# Editing a nanobody against a four helix bundle protein

The target is a four helix bundle protein from Anaerolineae.

Target sequence: MAKGDELEDRLIDFAVAVLDLCDKLPPTAAGRHVEDQLLRSGTAPAPHYSEARSAESKRDFVHKLRLALKEMNESKVWLKIVVRRNMAPVDEASALLTESQELARILYASIQTTQGRRPNSSDH

Starting nanobody, numbered sequentially along the chain: EVQLVESGGGLVQTGGSLRLSCTASGSISILYMMGWYRQVPGTQYELVAGIIYYRYTIYEDSVKGRFTISRDNAKNTLYLQMNSLKPEDTGMYYCAGLSLEDGSRSWGQGTQVTVSS

Here is the predicted structure of the unmutated complex.
Amino acid sequence: MAKGDELEDRLIDFAVAVLDLCDKLPPTAAGRHVEDQLLRSGTAPAPHYSEARSAESKRDFVHKLRLALKEMNESKVWLKIVVRRNMAPVDEASALLTESQELARILYASIQTTQGRRPNSSDH
Amino acid sequence: EVQLVESGGGLVQTGGSLRLSCTASGSISILYMMGWYRQVPGTQYELVAGIIYYRYTIYEDSVKGRFTISRDNAKNTLYLQMNSLKPEDTGMYYCAGLSLEDGSRSWGQGTQVTVSS
């Protein structure tokens, strides 16, 4: 069996977890608003990254990664709102927030690496 | 904490070939993205060729068709085959990788490539 793209798999798993979390948001105007925003932002990074894998230039690759990063950063904000308002089970929402932060870091680092931005040697 | 060490640089005439190697201290399978970068003194780094995990590759326009990036996970080694070299390819070449596990980036110390007329 051919091994898949592990970042793509993590982004898909994130999207699935966002769908699952959104099913647990309150059936209120606030909950529906958060649901609408988080469903869109949390499910968009995976297809943007998938499209980046089809890029034939460095510039297009970076562009697609920036789109994924933008959506992941938005998801982080909505997940912070979910946690602070106690709109969903805290363990589940907090775990997803943590994953969003890790995925955003990876997407950002991917952009920097593609653009040749060398990490600081004292970056430990 | 993967450490990367480049080798294979040197002096070569225009039209010649070199093969750069980048060997990792740990398994390169944890590096989702790897690439070769070059720096002409006084300039910023430029991605020459990149490879994401399996077989997806990206090349700078000026090297397309002449350079080939590949990775051999069994040997923990990333390669850059450089054919039809030009004086403009002269520079310090660096291997870099990005870990999926923690988002950390590894960057080698470089190997010099000099292409004479």

Every structure and outcome here comes from a prediction model, and nothing has been measured experimentally.

## Design 1: Y56→E and D102→E

With Y56→E in CDR2 and D102→E in CDR3, predicted binding is essentially unchanged. The binder's Y56 lies against target R53 and F61 and hydrogen-bonds to the backbone of A52 and A55. Glutamate keeps only the R53 contact, now a salt bridge, which may offset the losses. Binder position 102 only grazes target R105 either way. The starting design remains the parent.

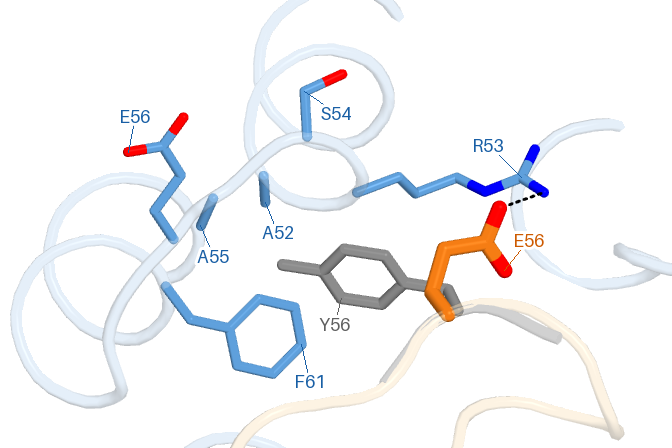
Y56→E near target A52, R53, A55 and F61, with the old side chain gray, the new one orange and target residues blue. Only one of the repeated predictions is pictured each time, with dashes for its possible hydrogen bonds; some don't hold up in repeat predictions, and the text doesn't count them.

## Design 2: I52→S and Y53→F

The CDR2 pair I52→S and Y53→F ranks worse and is dropped. In the parent, I52 rests against target F61 and Y53 against target E6. The variant cannot be placed reliably. Putting a small polar serine beside an aromatic ring is a plausible cost, but the edits cannot be separated.

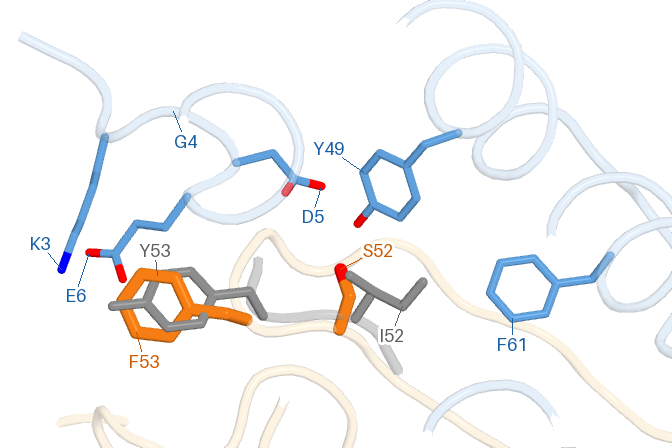
I52→S and Y53→F overlaid on the parent's pose, near target E6, Y49 and F61.

## Design 3: I58→T

I58→T in CDR2 gives a predicted loss, so the parent stays. The isoleucine sits against target K58 and F61. Threonine is shorter and carries a hydroxyl, probably a poor match for a phenyl ring and a lysine's hydrocarbon stem, though the variant's pose is too uncertain to confirm this.

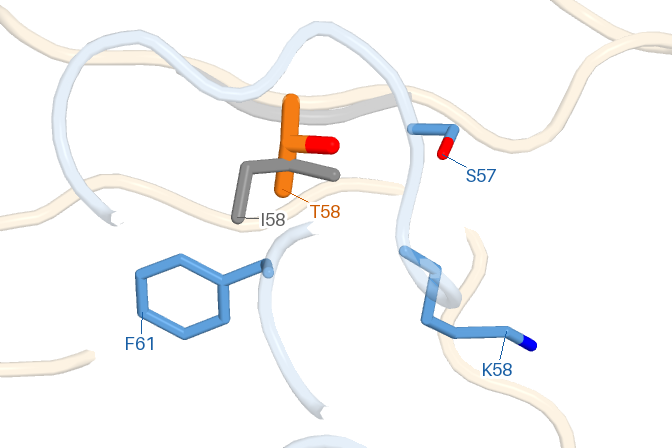
I58→T overlaid on the parent's pose, beside target S57, K58 and F61.

## Design 4: Y56→F and R105→E

Combining Y56→F with R105→E in CDR3 leaves the ranking about level, and neither is kept. Phenylalanine lacks the hydroxyl of Y56. Glutamate reverses the charge of binder R105, which touches target A109 and P119 and hydrogen-bonds to the R117 backbone. No dependable pose emerges, so the tie is weak evidence of tolerance.

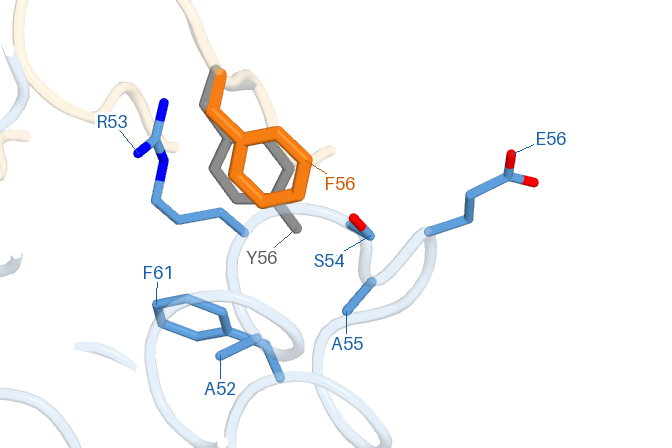
Y56→F overlaid on the parent's pose, near target A52, R53, A55 and F61.

## Design 5: I58→V

After I58→V, predicted affinity is lower, and isoleucine stays. Valine is nonpolar but a carbon shorter, and its complex is not modelled with confidence. Together with the threonine result, this suggests that the side chain needs enough length to fill the space by target K58 and F61.

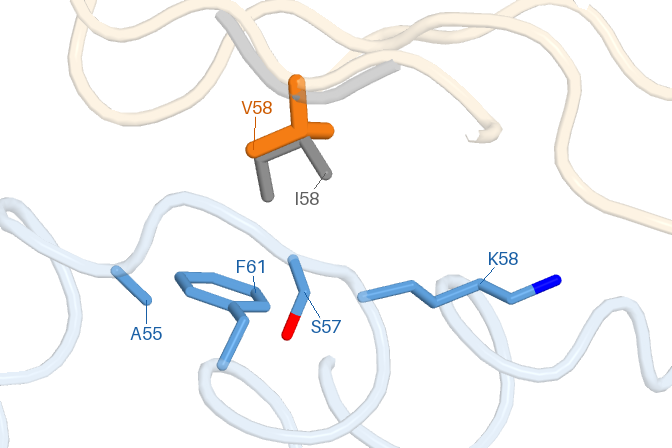
I58→V overlaid on the parent's pose, beside target K58 and F61.

## Design 6: R105→H

The binder edit R105→H ranks alongside the parent and is not adopted. Histidine keeps the contacts with target A109 and P119, and hydrogen-bonds to T113 instead of the R117 backbone. Elsewhere, binder L47 leaves target K58 and binder G108 loses its bond to target R118. Arginine's positive charge appears dispensable here.

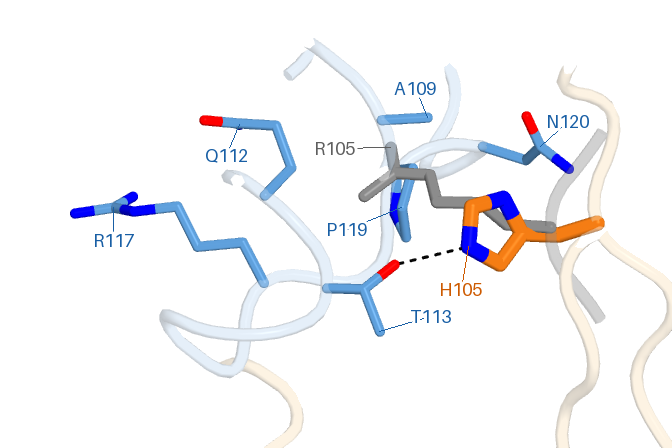
R105→H among target A109, T113, R117 and P119.

## Design 7: Y56→S, L98→D and R105→N

Y56→S, L98→D and R105→N together reduce predicted binding and are discarded. In the parent, L98 of CDR3 covers target A109 and S110, a helical surface with no positive charge to compensate a buried aspartate. That makes L98→D a suspect, but all three side chains change and the new pose is unreliable.

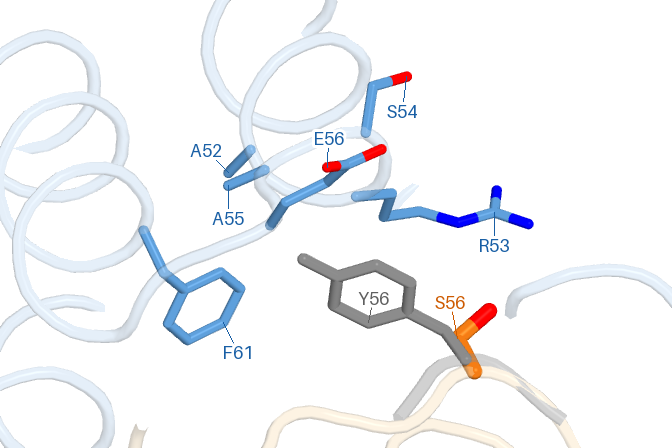
Y56→S overlaid on the parent's pose, near target R53, A55 and F61.

## Design 8: Y32→Q

The CDR1 edit Y32→Q ranks worse, leaving the parent in place. The tyrosine nestles among target L7, Y49 and S110 and hydrogen-bonds to S110. The model cannot settle on a pose for the glutamine variant. A flexible polar side chain probably makes a poor replacement for the ring's nonpolar surface.

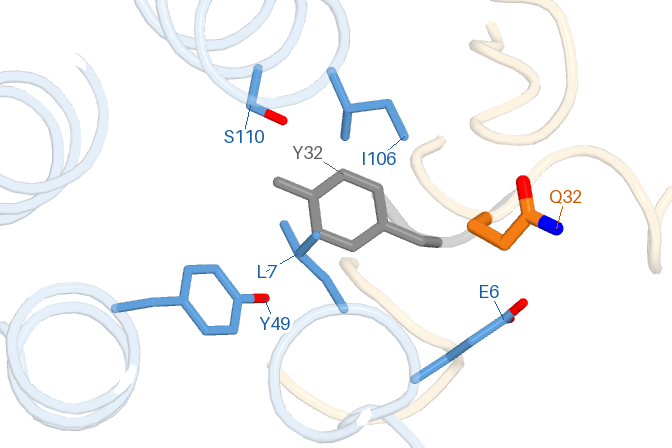
Y32→Q with target L7, Y49 and S110.

## Design 9: Y53→W and Y56→D

Y53→W with Y56→D makes little predicted difference, and the parent is retained. Tryptophan extends the contact from target E6 to D5. Aspartate, like glutamate in design 1, trades the tyrosine's contacts for a salt bridge with target R53. Neither design with that bridge shows a net benefit.

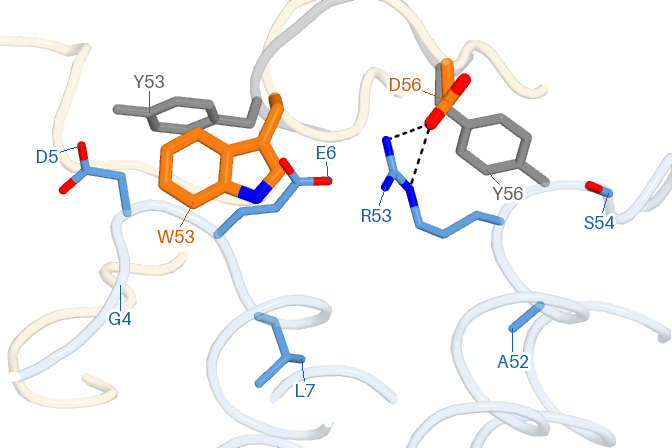
Y53→W and Y56→D near target D5, E6 and R53.

## Design 10: Y54→E

Y54→E in CDR2 brings a predicted gain, and this design becomes the parent. The tyrosine hydrogen-bonds to the backbone of target K3, whereas glutamate has no consistent partner. Binder R105 also slips away from target A109. These contacts do not explain the gain.

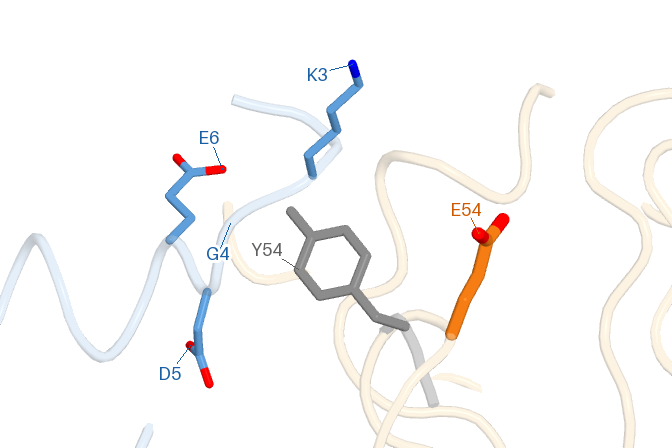
Y54→E beside target K3, G4, D5 and E6.

## Design 11: Y53→W, L98→Y and D102→L

With Y53→W, L98→Y and D102→L, the design ranks far worse and is set aside. In the parent, Y53 touches target D5 and E6, L98 covers target A109 and S110, and D102 hardly reaches the target. The variant has no trustworthy pose. Since tryptophan was tolerated in design 9, crowding by tyrosine at 98 is a reasonable guess, though no edit is isolated.

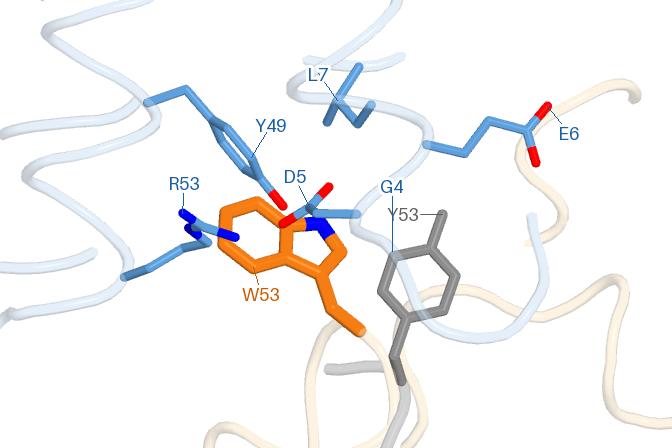
Y53→W overlaid on the parent's pose, near target D5, E6 and R53.

## Design 12: G103→V

G103→V in CDR3 improves the modelled interface and is carried forward. Glycine, having no side chain, only brushes target A109. Valine reaches the helix at target R105 and I106, and binder Y32 gains contact with target Y49. The benefit likely comes from new nonpolar contact with the isoleucine and the arginine's stem.

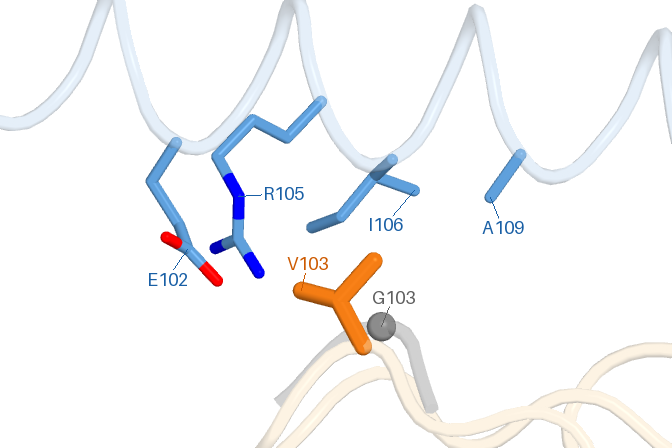
G103→V against target R105, I106 and A109.

## Design 13: Y32→L, Y53→S and R105→T

Y32→L, Y53→S and R105→T yield a large predicted gain, making this the new parent. Binder L32 gives up the tyrosine's contact with target Y49 and its hydrogen bond to S110, and lies against K3 and L7. Binder Y53 had engaged target D5, E6 and L7; serine instead meets target R53 and hydrogen-bonds to its backbone. Binder T105 turns the arginine's glancing contacts into a hydrogen bond with target T113.

Binder M33 also gains target T114, while binder L47 loses T114 and L100 loses L7. Smaller side chains may let the nanobody seat differently, but no single edit can take the credit.

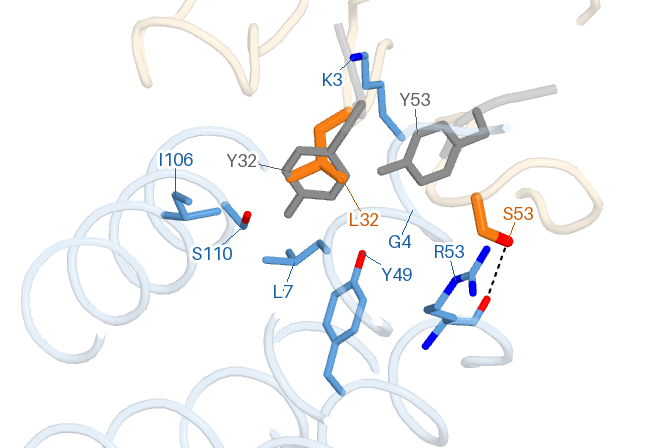
Y32→L and Y53→S among target K3, L7, Y49 and R53.

## Design 14: S53→G

Predicted binding is reduced by S53→G, so serine stays. Its contact and hydrogen bond with target R53 disappear, and glycine merely skims target G4. Binder Y56 gains target F61 and a bond to the A55 backbone, but binder M33 loses F61 and L32 loses K3. The serine probably helps hold CDR2 in position.

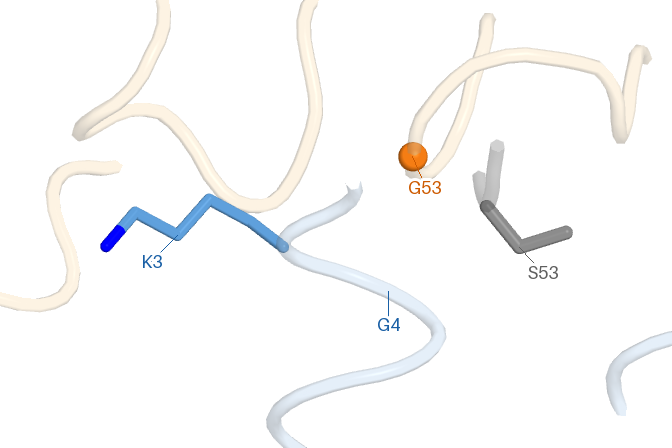
S53→G near target K3 and G4, with the parent overlaid on the new pose.

## Design 15: I58→L

I58→L leaves predicted affinity about the same and is not carried forward. Leucine touches target S57, K58 and F61 just as isoleucine does, although binder S53 loses its hold on target R53. Read with designs 3 and 5, this suggests that nonpolar bulk matters more here than branching.

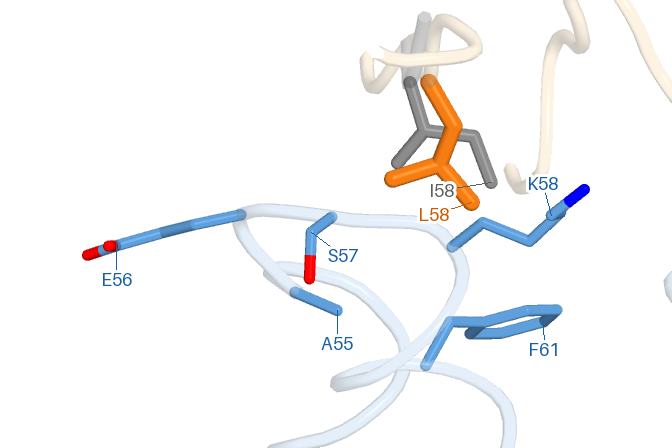
I58→L against target S57, K58 and F61.

## Design 16: L32→Q

The modelled interface deteriorates with L32→Q, and leucine is kept. Glutamine still touches target L7 and adds hydrogen bonds to D5 and Y49, but leaves K3. Binder M33 loses target F61, and binder S53 loses target R53. Glutamine has now trailed both tyrosine and leucine, suggesting that hydrogen bonds do not make up for nonpolar surface here.

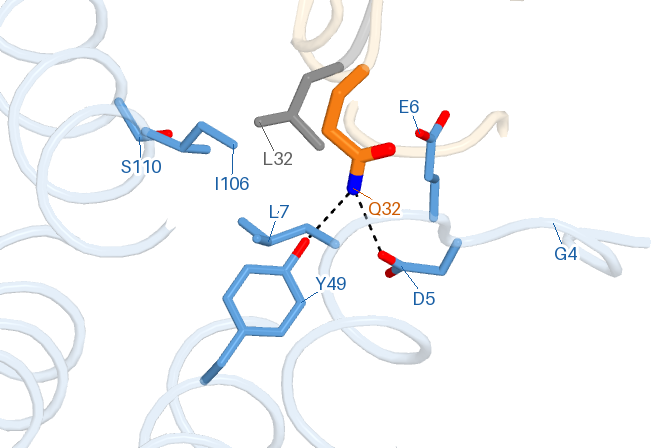
L32→Q near target D5, L7 and Y49.

## Design 17: L31→F and Y56→G

L31→F in CDR1 with Y56→G ranks better, and both are kept. Binder position 31 only grazes target K3 before and after. Glycine gives up the tyrosine's contact with target S54 and scarcely reaches R53. Meanwhile binder L47 regains target T114 and L100 regains L7, though W107 loses G116. Removing the ring may let the binder settle, but the contributions of the two edits are unresolved.

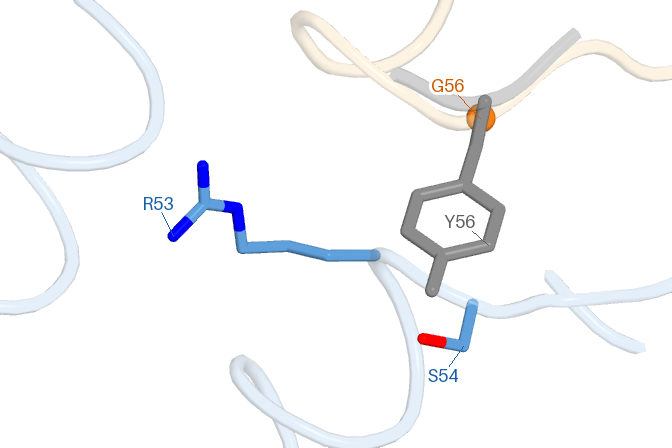
Y56→G beside target R53 and S54.

## The resulting nanobody

Design 17 is the best overall, ranking far above the start with a confidently predicted interface. It carries L31→F, Y32→L, Y53→S, Y54→E, Y56→G, G103→V and R105→T.

Final sequence: EVQLVESGGGLVQTGGSLRLSCTASGSISIFLMMGWYRQVPGTQYELVAGIISERGTIYEDSVKGRFTISRDNAKNTLYLQMNSLKPEDTGMYYCAGLSLEDVSTSWGQGTQVTVSS

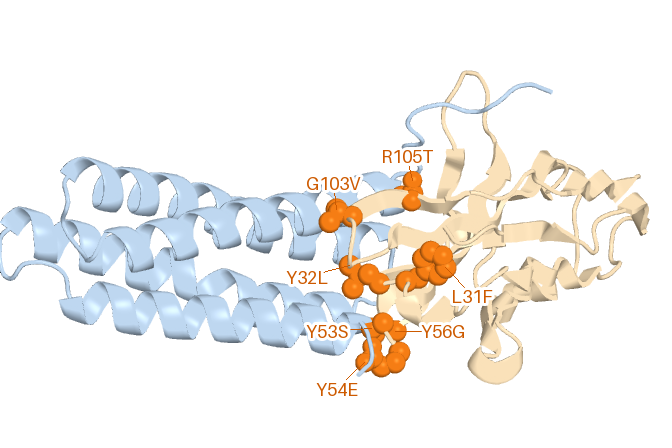
The whole final complex, with the target pale blue, the binder pale orange and side chains that differ from the start as orange spheres.

## What this target wants from a binder

The predictions favor nonpolar side chains against the target's helices. Binder M33, I52 and I58 gather around target F61, with position 58 preferring isoleucine or leucine. Binder L32 and L100 cover target L7, V103 meets target R105 and I106, and L98 covers target A109 and S110.

The unedited framework also carries part of the modelled interface. Binder L47 lies against target K58 and T114, Y37 hydrogen-bonds to the target's T113 backbone, and Y45 and W107 meet target R118.

Near target R53, the best-ranked design uses small residues: serine at binder position 53 and, less certainly, glycine at 56. Glutamate is favored over tyrosine at 54 and ends up salt-bridged to target R53, although its predicted gain came before that bridge. Binder position 105 does not appear to need a positive charge.

The predictions argue against glutamine at binder position 32, valine or threonine at 58, and glycine at 53. Aspartate or tyrosine at 98 and serine at 52 also deserve caution, though each was tried only alongside other edits.